# Side-chain swaps in an antibody Fv against a Thiothrix Sel1 repeat protein

The target is a Sel1 repeat family protein from Thiothrix, possibly one domain of it: MSKFPLLAFLVVFSVSANESPPTSPVPTPTNEIILDLQSEDPYVQNNLGWKYESGNGVPRNDSEAVKWFRKSAEQGNPYGQFNLGWMYENGRGIPHDLTQARQWYQRAATQGLGYAQEAMLRLGQQ

The starting Fv, numbered sequentially along each chain, is: VH: EVQLVESGGGLVQPGGSLRLSCAASGLFSDRSAMSWVRQAPGKGLEWVSVFYSSGSTYNADSVKGRFTISRDNSKNTLYLQMNSLRAEDTAVYYCARMHYYGDSAVWGQGTTVTVSS VL: DIQMTQSPSSLSASVGDRVTITCRASQSIGKHLNWYQQKPGKAPKLLIYAASILLSGVPSRFSGSGSGTDFTLTISSLQPEDFAIYYCQEDGNLGSPYTFGPGTKVDIK

The two are predicted to dock like this:
Amino acid sequence: MSKFPLLAFLVVFSVSANESPPTSPVPTPTNEIILDLQSEDPYVQNNLGWKYESGNGVPRNDSEAVKWFRKSAEQGNPYGQFNLGWMYENGRGIPHDLTQARQWYQRAATQGLGYAQEAMLRLGQQ
Amino acid sequence: EVQLVESGGGLVQPGGSLRLSCAASGLFSDRSAMSWVRQAPGKGLEWVSVFYSSGSTYNADSVKGRFTISRDNSKNTLYLQMNSLRAEDTAVYYCARMHYYGDSAVWGQGTTVTVSS
Amino acid sequence: DIQMTQSPSSLSASVGDRVTITCRASQSIGKHLNWYQQKPGKAPKLLIYAASILLSGVPSRFSGSGSGTDFTLTISSLQPEDFAIYYCQEDGNLGSPYTFGPGTKVDIK
């Protein structure tokens, strides 16, 4: 049994076009998800993170949720910043890290998001 | 999915008290807030009170000092204690789990409070 | 406190019409603006959050736009089930988080 060498890695990632031994097919994302994946809008990116976290239109995947919440958060979306902070606080899809959680919550709270302001109060009382 | 059912509405005289209940079919979220929102006959929606998942609470100015929101996790129930009721408190009272990221808000069917002599 | 207004307070329209409803906040709320639909005897239903993001299952004929103080809800081609009252709602600061606008009634012409 041979492992694919590094030079053949492209074939493994591009398998959807052809051959491959039978494995369960990866579910095709909905048209809504396909459009969301192409979006640079930080609010759409945050919603895509939620879809991965909840398994809405895609299989549930906390690591993918974190990826999309981060893209949103880094563009300054306070909902993305709040959700990324929550994922850090709870160690969901990313290792638990209260320092990161507080930093992301603070950014969202400074933008006036009440959920983030409440999270800062909660963490200050722990 | 979570469903919310309000109860405890009724007819009460001015100055009286009433306690509304909101039973949830699932556990309360550790992330989303719960609110009471009211609607007077023929009028718009008015936010009344919020219970954040941490236990922090806030009331609208119109009810501050008279209404108290609370939550009993062992009974999966949110409460609104209403004291010193006035005619202008007459409304349908909705319990709601507020959205905060992508998911829809969840609302109960409402319970009617009538304050009159 | 943030005060919310809506315009018009009511309108009459026919099936197939394009309908536009505006909402104004008394101070900047960024994109922290939600749109609700309410039918007689029913609880409100959230359609749009963050000014422009449709909830899953909401028909694509609904759209929202705006930021800061001025916001718009548009129904591109009105359907029979769209006759309702529409509320904007700010999703604002801790302690006063959910001020609603006065509503806009959309009636059958």

All structures and binding effects described here are predictions, and none has been measured.

1. We begin with VH Ser56 to Trp in CDR-H2, where the serine only grazes the target's Glu118. The predicted effect is neutral. The indole lies against Glu118 and Leu121 of the target, but covering that surface apparently buys little. The starting design remains the reference, the best so far and the basis for the next variant.

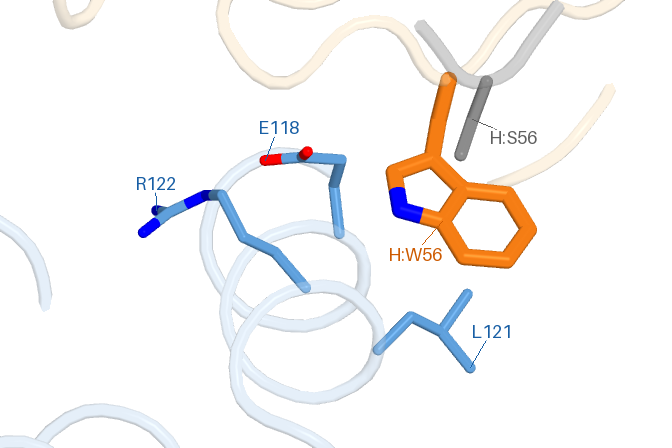
VH Ser56 to Trp near Glu118, Leu121 and Arg122, with the old side chain in gray, the new one in orange and target residues in blue. Each close-up shows one of several predicted models, with close polar atoms joined by dashes; the discussion ignores those that don't recur across predictions.

2. Next is VH Arg31 to Val in CDR-H1. The arginine forms a salt bridge with the target's Glu53 and rests against its Phe82 and Trp86. The modelled hold on the target is much weaker, and Arg31 stays. No reliable binding pose emerges for this variant. Valine has neither the charge nor the reach of arginine, which probably explains the loss.

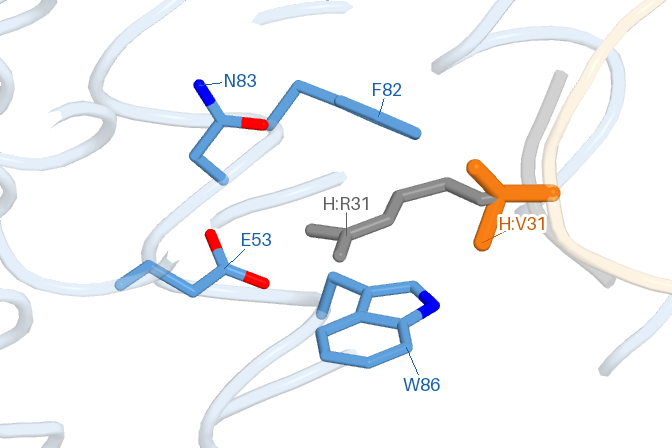
VH Arg31 to Val, overlaid on the earlier design's pose, with target Glu53, Phe82, Asn83 and Trp86.

3. This variant pairs VH Arg31 to Glu with VH Ser32 to His, changing both the salt-bridging residue and a neighbour that just brushes the target's Tyr115. Predicted binding is badly impaired, and neither swap is kept. Again the Fv cannot be placed with confidence. A carboxylate facing target Glu53 should be repelled, although we cannot separate that from the histidine's effect.

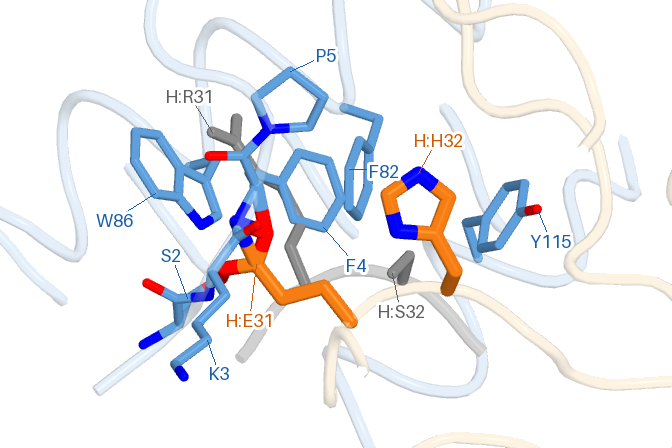
VH Arg31 to Glu and Ser32 to His, with target residues including Phe82, Trp86 and Tyr115.

4. In CDR-H3 we have VH Gly102 to Arg, where the glycine makes glancing contact with the target's Asn47 and Trp50. The swap should make binding no different, so the reference stands. The arginine only skims Asn47 and finds no acidic partner, suggesting that there is room here but little to engage.

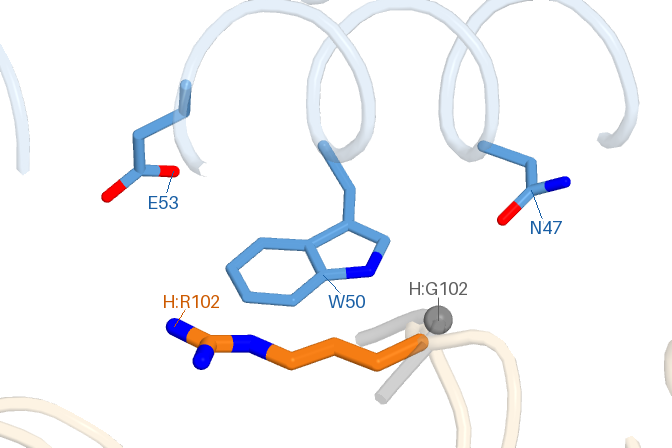
VH Gly102 to Arg, with target Asn47, Trp50 and Glu53.

5. VL Gly30 to Asn changes a CDR-L1 residue that has no consistent contact with the target. The prediction is a gain in binding, and this variant becomes the reference. The asparagine only just reaches the target's Gln111, which hardly accounts for the result. Replacing a flexible glycine may help to settle the loop.

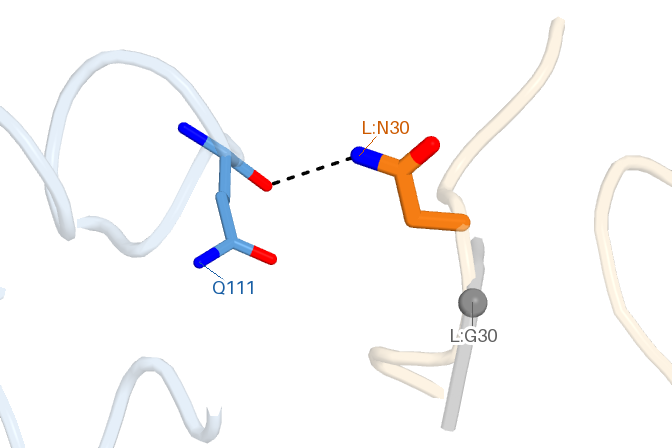
VL Gly30 to Asn beside target Gln111.

6. At the same position, VL Asn30 to Ser replaces the amide that brushes the target's Gln111. Computed binding comes out about level, and Asn30 is retained. Serine makes no lasting contact, while VL Asp91 regains a hydrogen bond to target Tyr79 that the starting design had. Since serine does about as well, the earlier gain may owe more to losing glycine than to acquiring an amide.

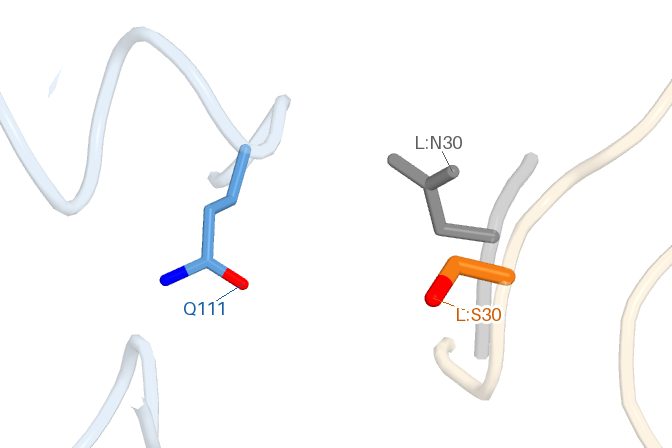
VL Asn30 to Ser beside target Gln111.

7. Here VH Ser54 to Gly in CDR-H2 comes with VL Leu94 to Thr in CDR-L3. The serine hydrogen-bonds to the target's Glu118 and leans on Arg122. The leucine lies against target Gln117 and Glu118, with a backbone hydrogen bond to Gln117. The predicted result is neutral, and the pair is set aside. Neither new residue keeps a steady contact, though VL His32 now meets target Pro78. The lost interactions seem dispensable, or are offset by that adjustment.

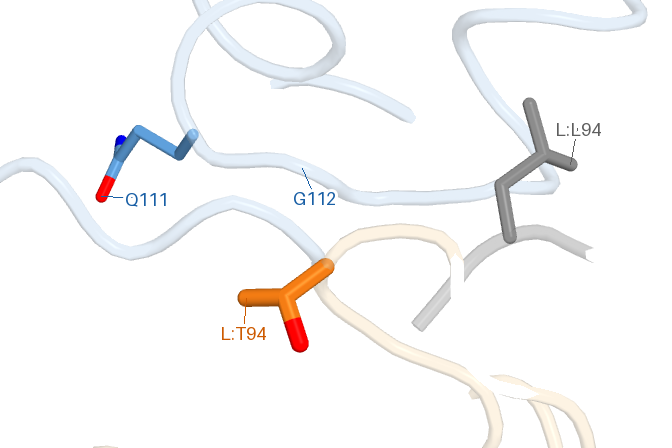
VL Leu94 to Thr, with the old binder overlaid on the new pose and target Gln111 and Gly112 drawn.

8. VH Arg31 to Phe is combined with VH Gly102 to Leu. In the current reference the arginine hydrogen-bonds to the target's Asn83 as well as engaging Glu53, Phe82 and Trp86, while the glycine grazes Asn47. The modelled grip is weaker, so both swaps are dropped. Neither hydrophobic side chain settles against the target. Losing arginine is the likelier cause, given the valine variant, but the leucine may contribute.

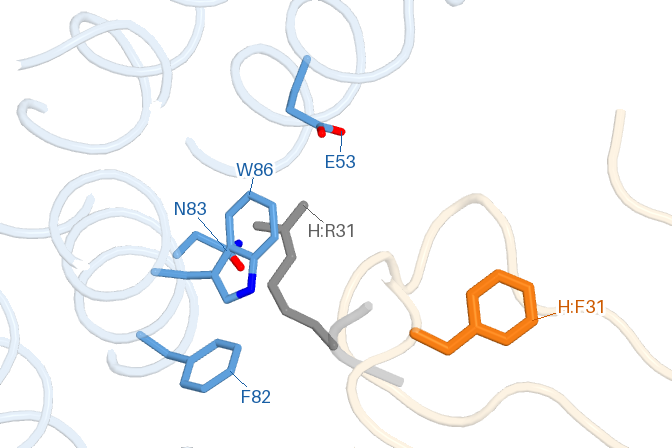
VH Arg31 to Phe, with target Glu53, Phe82, Asn83 and Trp86.

9. VH Arg31 to Ile, on its own, replaces the same links to target Glu53, Phe82, Asn83 and Trp86. Predicted binding is impaired, and the reference keeps its arginine. Isoleucine still nestles against Glu53, Phe82 and Trp86, which may be why it costs less than valine did. It cannot form the salt bridge or the hydrogen bond, so packing alone appears insufficient here.

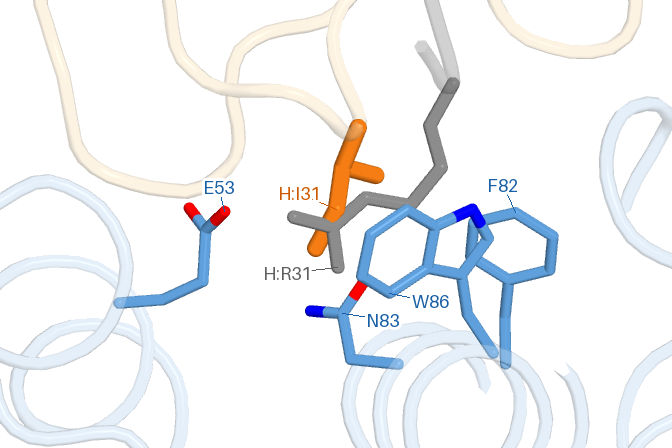
VH Arg31 to Ile, with target Glu53, Phe82, Asn83 and Trp86.

10. VH Ser54 to Tyr puts a large ring where serine bonds to the target's Glu118 and touches Arg122. Binding should be much the same, and Ser54 remains. The tyrosine keeps the Arg122 contact and hydrogen-bonds to target Trp86 instead, while VH Tyr52 picks up target Gly114. This looks like an even trade at a permissive position.

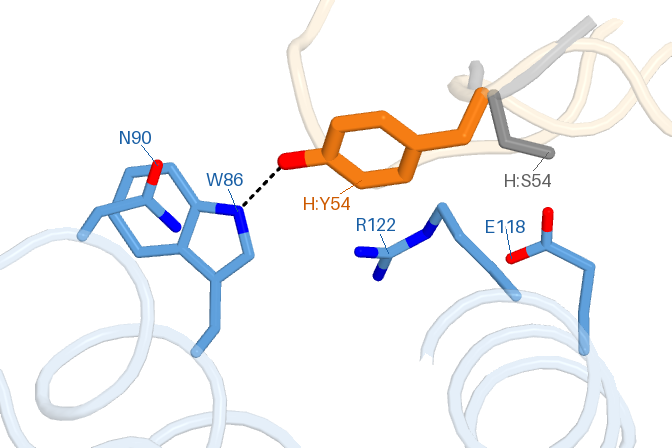
VH Ser54 to Tyr, with target Trp86, Asn90, Glu118 and Arg122.

11. VH Ser32 to Ala accompanies VL Ile53 to Leu in CDR-L2. The serine lightly touches the target's Tyr115, and the isoleucine sits against its Tyr43. No real change in binding is predicted, and neither swap goes forward. Both replacements keep their predecessors' contacts, as conservative swaps often do. VL His32 meeting target Pro78 and VL Asp91 bonding to target Tyr79 bring no evident benefit.

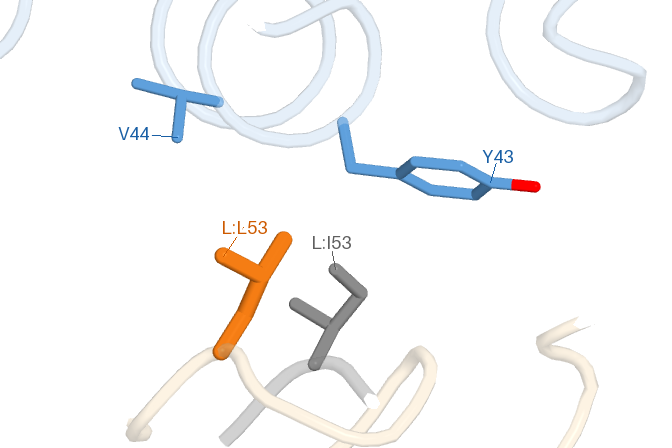
VL Ile53 to Leu, with target Tyr43 and Val44.

12. VH His99 to Asp alters a CDR-H3 residue whose backbone hydrogen-bonds to the target's Tyr115. The computed outcome is neutral, leaving the reference in place. Aspartate retains only a faint contact with Tyr115. Target Trp50 loses VH Asp103 and gains VH Arg31, and the bond from VL Asp91 to target Tyr79 reappears, so small rearrangements may balance out.

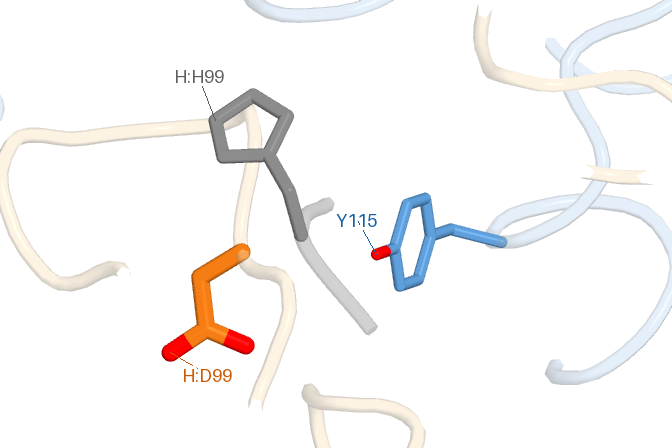
VH His99 to Asp beside target Tyr115.

13. VH His99 to Phe puts a nonpolar ring on the residue making that backbone bond to target Tyr115. The modelled hold is essentially unchanged, and His99 stays. The bond survives, the phenyl ring meets target Tyr79, and VL His32 reaches target Leu113. With histidine, aspartate and phenylalanine performing alike, this side chain seems to matter little.

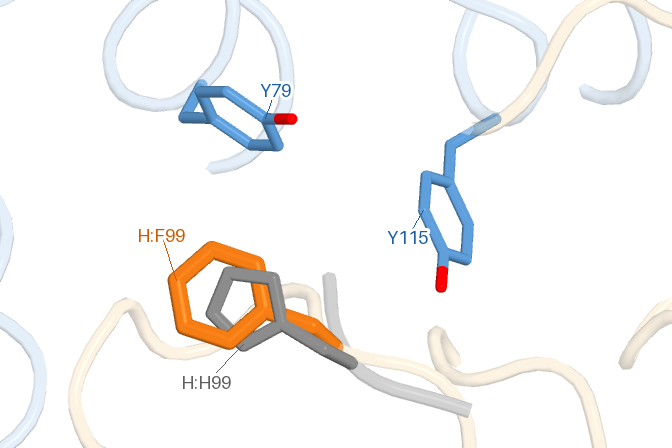
VH His99 to Phe, with target Tyr79 and Tyr115.

14. This variant joins VH Ser56 to Arg with VH Tyr101 to Asn in CDR-H3. The serine now hydrogen-bonds to the target's Glu118, while the tyrosine loosely skirts its Asn46, Trp50, Tyr79 and Asn83. Predicted binding improves, and both swaps enter the reference. Arg56 lies along Glu118 and Leu121, and Asn101 fits against Trp50. Tryptophan at 56 covered the same residues without benefit, so a positive charge near Glu118 may be what helps. Alternatively, the compact amide may suit the polar surroundings of 101 better than a ring, and we cannot apportion the credit.

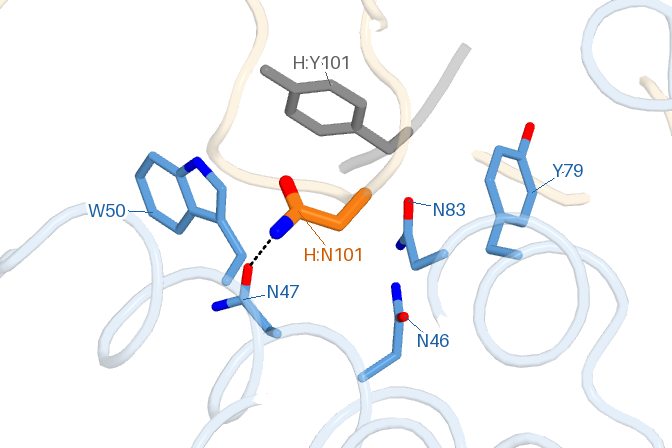
VH Tyr101 to Asn, with target Asn46, Asn47, Trp50, Tyr79 and Asn83.

15. VH Ala33 to Gly removes a methyl group from CDR-H1. The alanine presses against the target's Tyr115 and hydrogen-bonds to it through the backbone. The swap should weaken binding, so Ala33 is kept. Glycine loses steady contact, and the bonds from VL His32 to target Gln111 and from VL Leu94 to target Gln117 disappear too, despite a new one from VH Ser53 to target Arg122. The snug fit at Tyr115 probably helps to seat both chains.

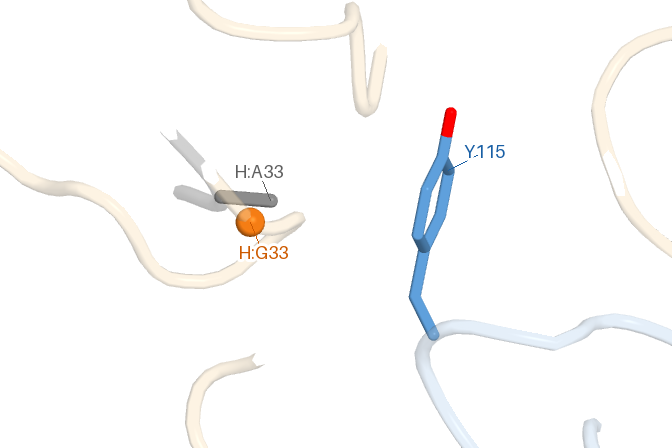
VH Ala33 to Gly beside target Tyr115.

16. VH Tyr52 to Phe takes the hydroxyl off a CDR-H2 ring that rests on the target's Tyr115 and Glu118. The prediction is a setback, and the tyrosine stays. Phenylalanine keeps only Glu118, VH Ala33 also loses Tyr115, and VL His32 loses its bond to target Gln111. VH Asp30 gains hydrogen bonds to target Trp86 and Arg122, and VH Ser54 packs against Glu118, evidently without compensating. The hydroxyl may help position the ring, though no direct bond to the target explains its role.

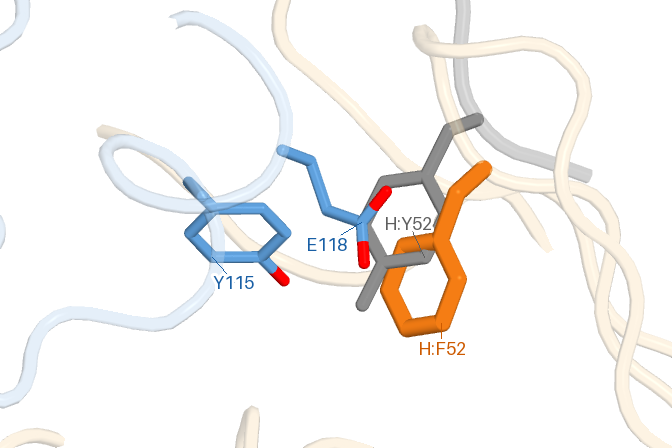
VH Tyr52 to Phe, with target Tyr115 and Glu118.

17. VL His32 to Phe changes a CDR-L1 residue that hydrogen-bonds to the backbone of the target's Gln111 and lies against its Gly112 and Leu113. Modelled binding is tighter, and the variant becomes the reference. The phenyl ring gives up the hydrogen bond but spans target Pro78, Tyr79, Gln111, Gly112 and Leu113. This largely nonpolar patch, where helices meet a short loop, probably suits a hydrophobic ring better than an imidazole.

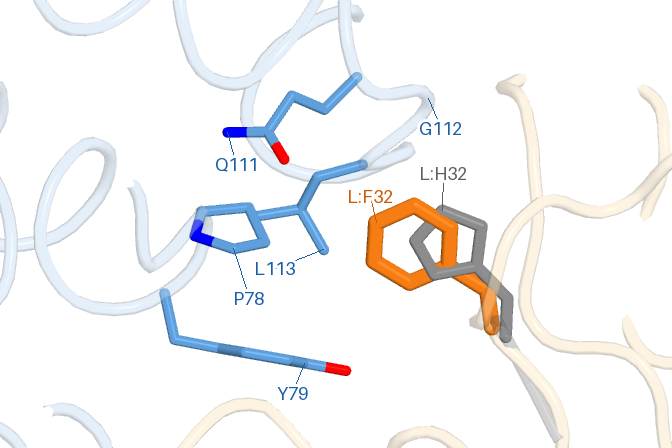
VL His32 to Phe, with target Pro78, Tyr79, Gln111, Gly112 and Leu113.

The best design overall carries VH Ser56 to Arg, VH Tyr101 to Asn, VL Gly30 to Asn and VL His32 to Phe: VH: EVQLVESGGGLVQPGGSLRLSCAASGLFSDRSAMSWVRQAPGKGLEWVSVFYSSGRTYNADSVKGRFTISRDNSKNTLYLQMNSLRAEDTAVYYCARMHYNGDSAVWGQGTTVTVSS VL: DIQMTQSPSSLSASVGDRVTITCRASQSINKFLNWYQQKPGKAPKLLIYAASILLSGVPSRFSGSGSGTDFTLTISSLQPEDFAIYYCQEDGNLGSPYTFGPGTKVDIK

It is predicted to bind far better than the starting Fv, with a confidently modelled interface. In this complex VH Arg56 forms a salt bridge with target Glu118, VH Asn101 hydrogen-bonds to target Asn46 and Asn83, and VL Asn30 bonds to the backbone of target Gln111.

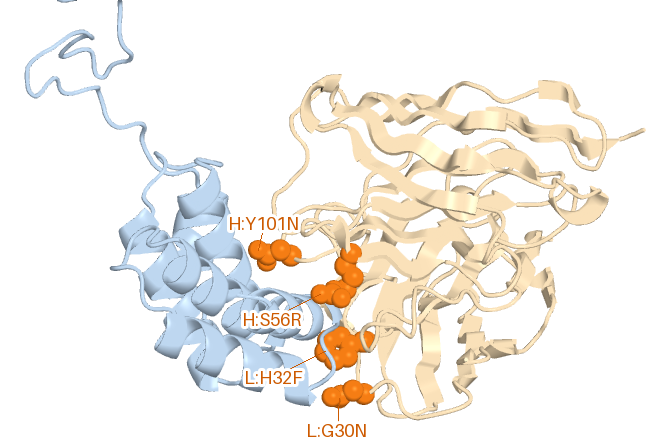
The whole final complex, with the target in pale blue, the binder in pale orange and side chains that differ from the start as orange spheres.

On this mostly helical face, the predictions favor arginine at VH 31, pairing with target Glu53 while lying against Phe82 and Trp86. They also favor a close fit around target Tyr115, with alanine at VH 33 and tyrosine at VH 52, supported by the CDR-H3 backbone and VH Tyr100. VL 32 does better with a hydrophobic ring over the target's Pro78 and Leu113 patch, and VL 30 with a small polar residue than with glycine. Arginine at VH 56, facing target Glu118, and asparagine at VH 101, beside target Trp50, are favored as a pair.

The predictions argue against hydrophobic or acidic replacements at VH 31, and against trimming even a methyl from VH 33 or a hydroxyl from VH 52. VH 54 and 99 appear tolerant, and extra bulk at VH 54, 56 or 102 is not in itself expected to tighten binding.